# Fitting a helical minibinder to a PTS EIIB domain

The site on the PTS EIIB type-3 domain-containing protein of Weissella kandleri posed a problem of mixed chemistry. Its helices and loops placed aliphatic, aromatic and methionine side chains beside hydroxyls, carboxylates and exposed backbone. A binder had to cover the nonpolar surface without paying too much to strip water from the polar groups.

Target sequence: MADQRVMLVGVPGLSTTLFMEDLKSTAKQQGHFYEISIVSTDQLADALSDVQPEVVLALPMVAYQWDTINQVLDQHDLPGALLDMHEFGNIQQEKLVNLIENLTA

Starting binder, 74 residues: NIEKIEEKIKQLIRLLIYYLLEVIESVEEYEEEHPEEEDEDDEEEFEKQMEYFTEQFIEAFGELLEELIEEINQ

Co-folded model of the target and the binder:
């Protein structure tokens, strides 16, 4: 069973699929089982009504919309963060798992 | 030292691959959603998004490249 539901805000595609699989794998190595979904910025408010994530992470492609994204998260009392290119590129994945766990603690 | 240099090279390659894939996929999605008649505001917004994303990549890639150069020199 998943112990965290993580929602990404970004552009669905192969790059984000690879990111999601790498994040799941890194988390599993640390004993965490993530269920990860991805939505666009426009879909975020509707998705939060249907899916109940514990944390929302904005990917670098949507960084220019971060203020809008963060406002929606505040309205739903959800923790979130904007990821930078190092985190997206799977360079610092242990730090990302730590960030997620800290945000959801 | 050689192991650290190899790891930095792998990080640079990985970042480049993720950047290129995301750019390609974003362009393909944009073209599918915008047929022959485009709204100038939608096109300008997409260009700003891509420009901002590219600037973020250049900054991160440059930082990793500087780290690689430092590792080679030390």
């Amino acid at each position: 069973m998943a112990d965290q539901r993580v929602m990404l805000v970004g552009v669905p595609g192969l790059s984000t699929t690879l990111f999601m699989e790498d994040l799941k794998s890194t988390a599993k190595q640390q004993g965490h089982f993530y269920e990860i979904s991805i939505v666009s910025t426009d879909q975020l408010a509707d998705a939060l009504s249907d899916v109940q994530p514990e944390v929302v992470l904005a990917l670098p492609m949507v960084a220019y919309q971060w203020d809008t994204i963060n406002q929606v998260l505040d309205q739903h009392d959800l923790p979130g963060a904007l990821l930078d290119m190092h985190e997206f590129g799977n360079i610092q994945q242990e730090k990302l798992v730590n960030l997620i766990e800290n945000l959801t603690a | 030292n050689i192991e650290k240099i190899e790891e930095k090279i792998k990080q640079l390659i990985r970042l480049l691959i993720y950047y290129l894939l995301e750019v390609i996929e974003s362009v393909e999605e944009y073209e599918e959603e915008h047929p022959e008649e485009e709204d100038e505001d939608d096109e300008e917004e997409f260009e700003k998004q891509m420009e901002y994303f590219t600037e973020q990549f250049i900054e991160a890639f440059g930082e990793l490249l500087e780290e690689l150069i430092e590792e080679i020199n030390q």

All structures and outcomes below were computed, not measured in an assay. Initially, binder helix 1 ran past target residues Gly13 to Asp22 and Phe88 to Ile91, while helix 2 covered Pro60 to Tyr64, Met85 and His86. Each new design was made from the best one so far, the working design, and compared with it.

## F53T+F57D

Here F53T+F57D lowered predicted binding and was dropped. On helix 2, Phe53 had rested against target Pro60, Met61 and Met85, and Phe57 against Met85. The variant could not be placed reliably, so its contacts were unknown. A small polar group and a carboxylate probably made poor partners for this nonpolar patch, although neither replacement was tested alone.

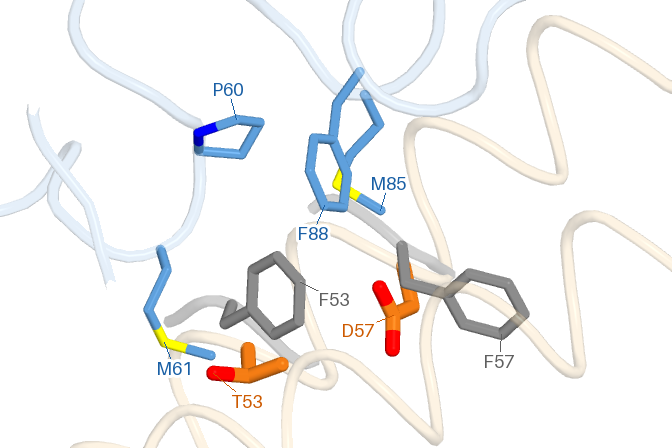
F53T+F57D laid onto the earlier design's pose near target Pro60, Met61 and Met85, with old side chains gray, new ones orange and target residues blue. Here and below, any dashes link polar atoms that lie close in one sampled model; a bond that most other predictions lack is treated as absent in the text.

## E29Q

Compared with the working design, E29Q on helix 1 produced equivalent predicted binding and was not kept. Glutamate and glutamine both merely grazed target Val11 and Pro12, suggesting that the negative charge contributed little there.

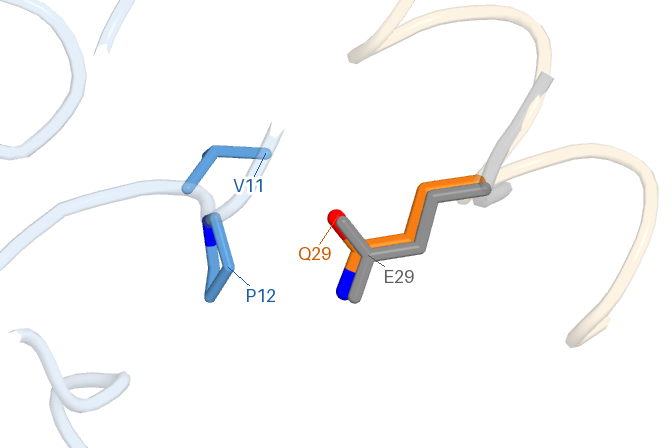
E29Q beside target Val11 and Pro12.

## R14K

The prediction placed R14K, on helix 1, level with the working design, which stayed unchanged. Arg14 had lain against target Gly89 and Asn90. Lysine kept the positive charge and the Asn90 contact, trading Gly89 for a hydrogen bond to the Asn90 backbone, apparently an even exchange.

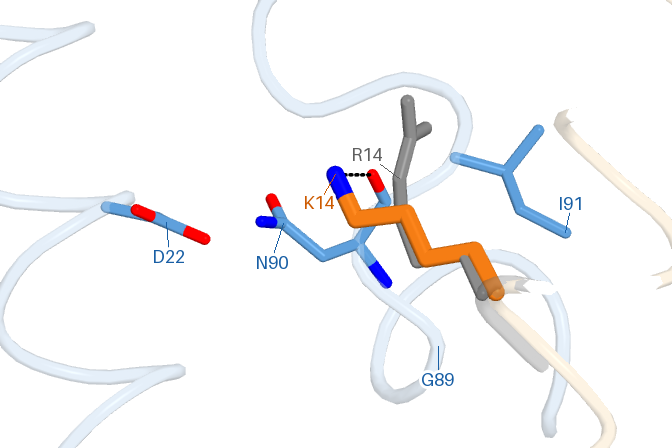
R14K beside target Gly89 and Asn90.

## E25I+Y52L

The modelled grip of E25I+Y52L was about as tight as before, and the pair was set aside. On helix 1, Glu25 had hydrogen-bonded to the target backbone at Leu14 and Ser15 and to the Ser15 hydroxyl, which isoleucine could not do. On helix 2, Leu52 kept tyrosine's contact with target Ala63 and added Tyr64. Gains may have offset losses, but the contacts did not settle why losing those bonds cost so little.

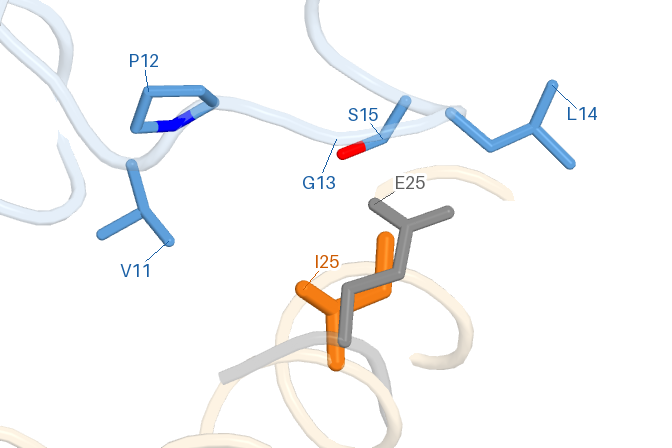
E25I beside target Gly13, Leu14 and Ser15.

## E22G

Carrying E22G on helix 1, the binder improved in predicted binding and became the working design. Glu22 had hydrogen-bonded to target Ser15 and touched Met61, whereas glycine scarcely reached Ser15. Elsewhere, binder Glu29 settled against target Val11 and binder Lys48 against Tyr64, though other contacts with Met61 were lost. Burying a bulky carboxylate may have cost more than its hydrogen bond repaid.

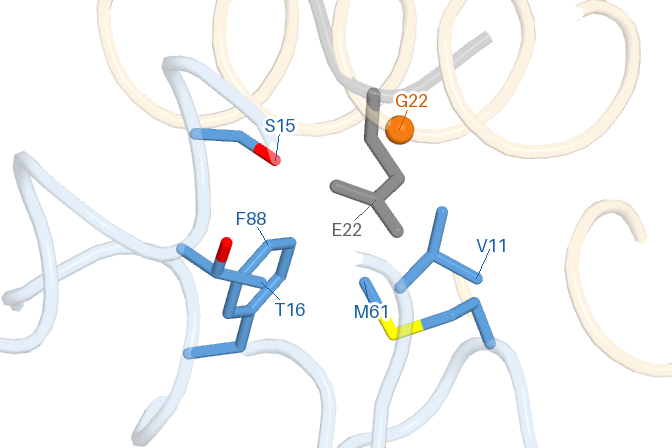
E22G beside target Ser15 and Met61.

## F53M

The replacement F53M weakened predicted binding and was discarded. Methionine met the same target residues as phenylalanine, namely Pro60, Met61 and Met85, while surrounding contacts shifted and binder Leu15 lost Met85. A flat, rigid ring plausibly filled this surface better than a flexible chain, even a nonpolar one.

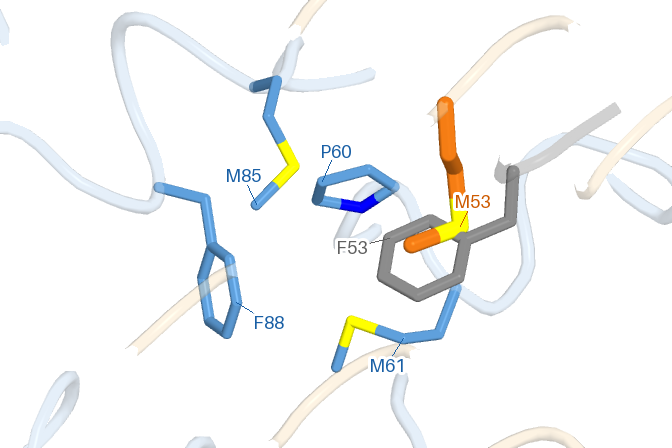
F53M among target Pro60, Met61, Met85 and Phe88.

## Y18F

Relative to the working design, Y18F on helix 1 produced tighter predicted binding and was carried forward. Removing the hydroxyl ended a hydrogen bond to target Asp22, but the ring stayed against Leu18, Phe19, Phe88 and Gly89 and also reached Ser15. These largely nonpolar surroundings probably suited a ring with no hydroxyl to dehydrate.

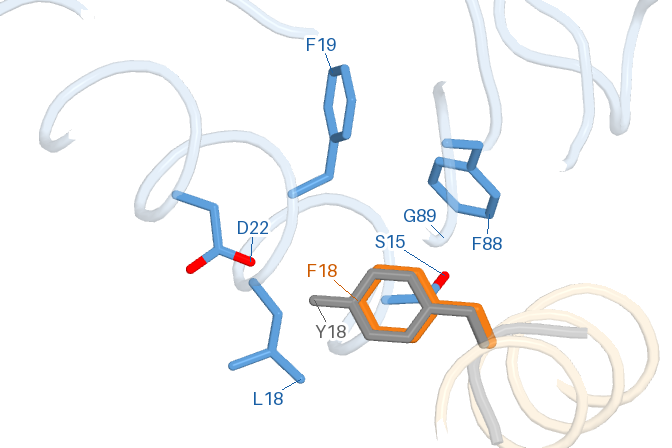
Y18F among target Leu18, Phe19, Asp22 and Phe88.

## E29R

The calculation ranked E29R below the working design, so Glu29 stayed. Arginine touched target Val11 just as glutamate had, and a potentially repulsive approach between binder Glu33 and target Asp42 disappeared. The contacts did not explain the decline.

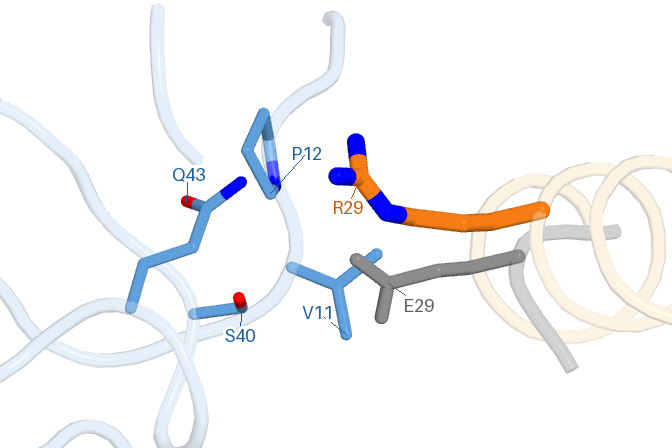
E29R near target Val11, Pro12, Ser40 and Gln43.

## L21V+E29A

The predicted grip of L21V+E29A was far looser than before, and neither replacement was kept. Leu21 had spanned target Leu14 and Ser15, but valine reached only Ser15, while Ala29 nearly lost Val11. Shortening both helix 1 side chains probably uncovered nonpolar surface, and valine also favors helices less than leucine does. The loss could not be assigned to either alone.

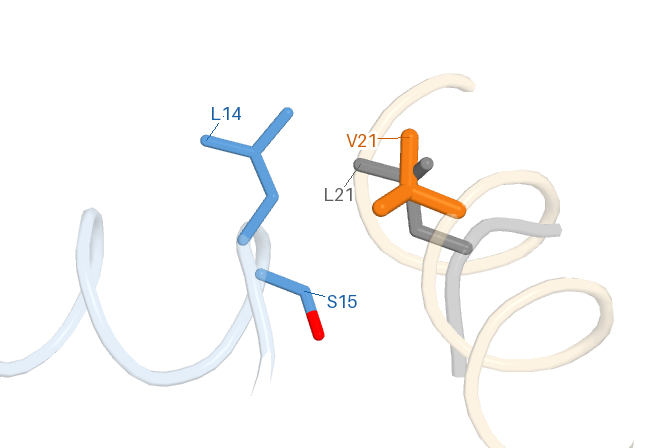
L21V beside target Leu14 and Ser15.

## Q56M

With Q56M on helix 2, the binder improved in computed binding, giving a new working design. Glutamine had only skimmed target Pro60, Ala63 and Met85. Methionine packed against Pro60, Ala63 and Asp84, and binder Glu45 gained a hydrogen bond to target Tyr64. A thioether likely suited the proline and alanine surface better than an amide of similar reach.

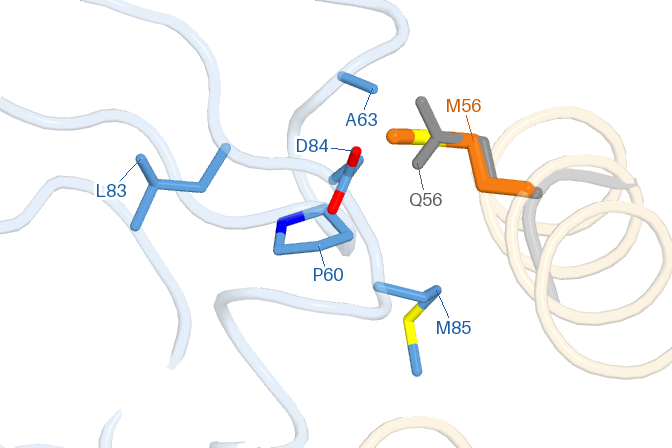
Q56M beside target Pro60, Ala63 and Asp84.

## E25D+S26I

For E25D+S26I on helix 1, the predicted consequence was a gain in binding, and both replacements were adopted. Asp25 preserved glutamate's hydrogen bonds to target Leu14 and Ser15 with a shorter side chain. Ile26 lay against target Met61, which serine had hardly reached, and binder Phe53 added target Phe88. The extra nonpolar contact, a less mobile carboxylate, or both could have been responsible.

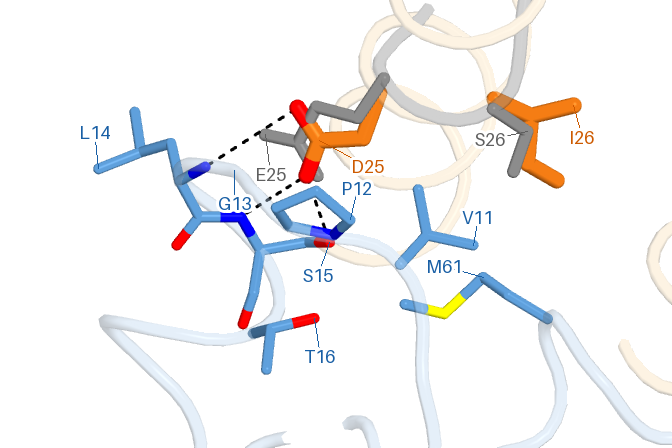
E25D+S26I near target Gly13, Leu14, Ser15 and Met61.

## K48E

Here K48E, on helix 2, held predicted binding steady and was not adopted. Both side chains leaned on target Tyr64, suggesting that this contact depended more on their methylene groups than on their charge.

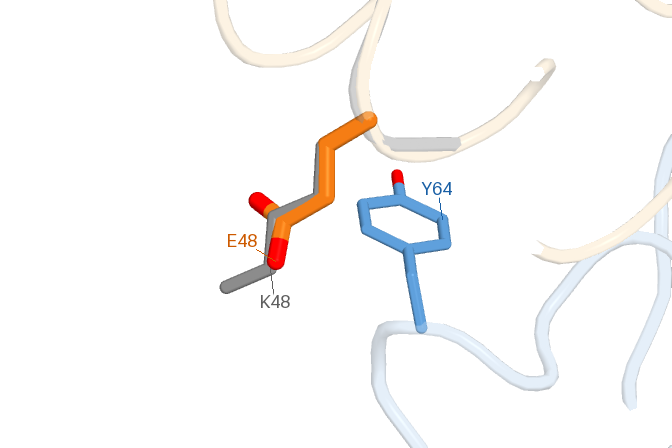
K48E beside target Tyr64.

## R14T

Set against the working design, R14T gave equivalent modelled binding, and Arg14 remained. Threonine largely gave up arginine's contact with target Asn90, which binder Phe18 picked up. Like the earlier lysine, it suggested a tolerant position.

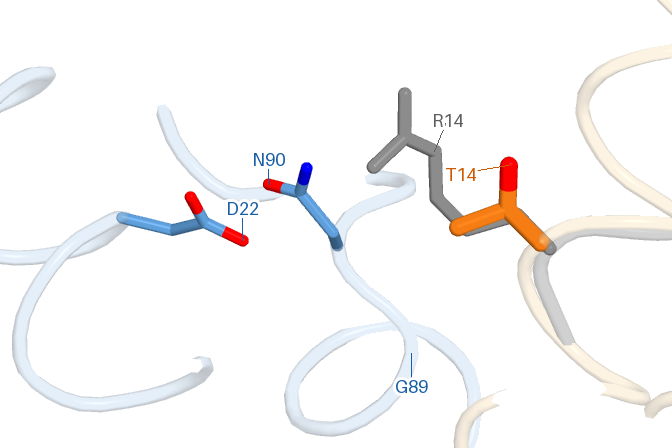
R14T near target Gly89 and Asn90.

## E51S+L64V

The prediction put E51S+L64V, on helix 2, level with the working design, which was retained. Neither residue at position 51 made a lasting target contact. Leu64 had rested on target His86, while valine only brushed His86 and Ile91, so close packing there seemed dispensable.

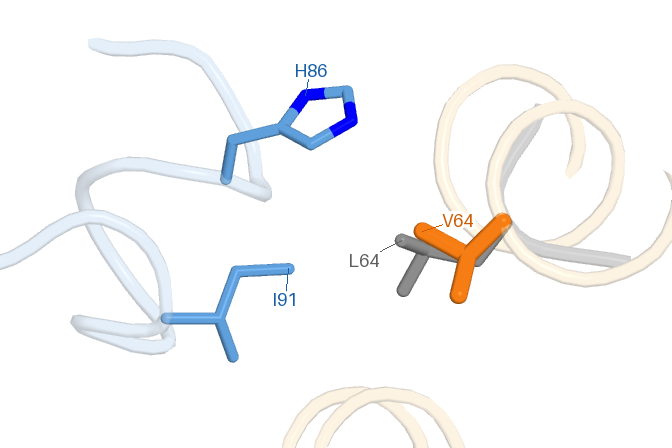
L64V near target His86 and Ile91.

## E29Q alongside Asp25 and Ile26

In this later background, E29Q left the predicted grip no tighter or looser, and it was again passed over. Glutamine kept glutamate's contact with target Val11, consistent with packing that did not require a negative charge.

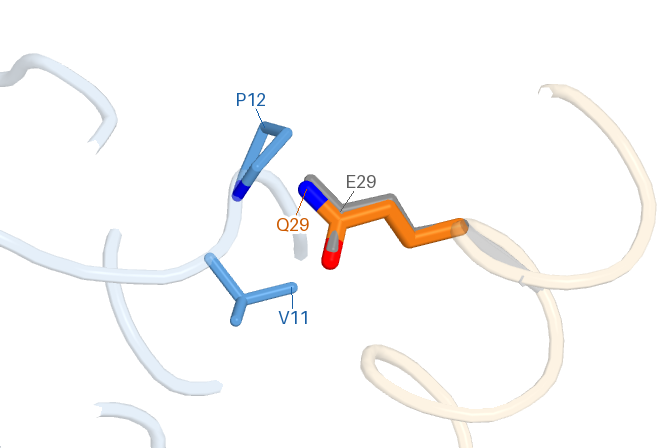
E29Q next to target Val11 and Pro12.

## G22H+Q49W

Carrying G22H+Q49W, the binder was greatly impaired in predicted binding, and the pair was rejected. Gly22 had sat just at the reach of target Ser15 and Met61, while Gln49 on helix 2 had hydrogen-bonded to the Met61 backbone and touched Tyr64. No dependable arrangement of the variant complex emerged. The large rings may have crowded Met61 or disrupted that bond, but their effects could not be separated.

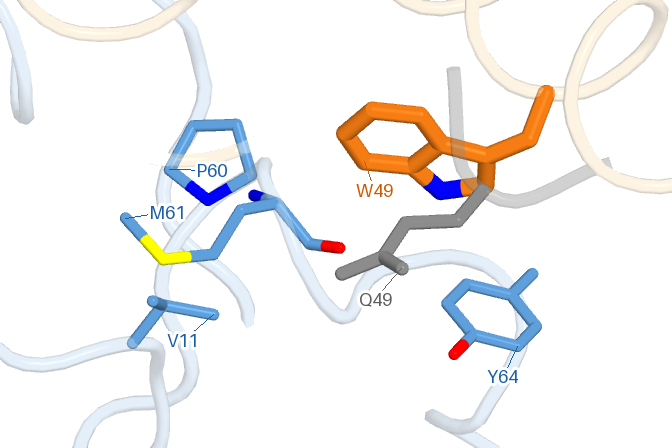
Q49W near target Pro60, Met61 and Tyr64.

## Y18F+E22G+E25D+S26I+Q56M

The best design overall combined these replacements and was predicted to bind far better than the starting binder.

Final sequence: NIEKIEEKIKQLIRLLIFYLLGVIDIVEEYEEEHPEEEDEDDEEEFEKQMEYFTEMFIEAFGELLEELIEEINQ

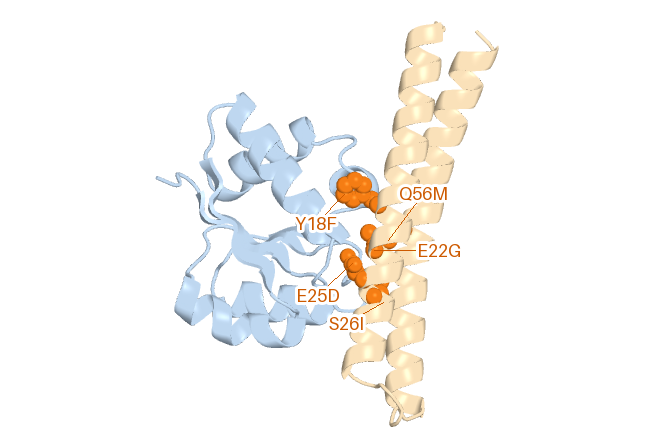
The whole final complex, with the target pale blue, the binder pale orange and side chains that differ from the start as orange spheres.

The predictions favored a nonpolar center. On helix 1, this meant phenylalanine at binder position 18 against target Leu18, Phe19 and Phe88, with glycine preferred to glutamate at 22. On helix 2, it meant phenylalanine at 53 over target Pro60, Met61 and Met85, and methionine at 56 beside Pro60 and Ala63.

Paired replacements gave less direct support to binder Leu21, Ile26 and Phe57 as nonpolar contacts, and to Asp25 and Gln49 as partners for the target backbone, although one design lost the position 25 hydrogen bonds without a net penalty. Positions 14, 48, 51 and 64 tolerated the changes tried, and 29 accepted glutamate or glutamine. The predictions argued against arginine at 29, giving up the ring at 53, shortening 21 and 29 together, and introducing bulky rings at 22 and 49 together.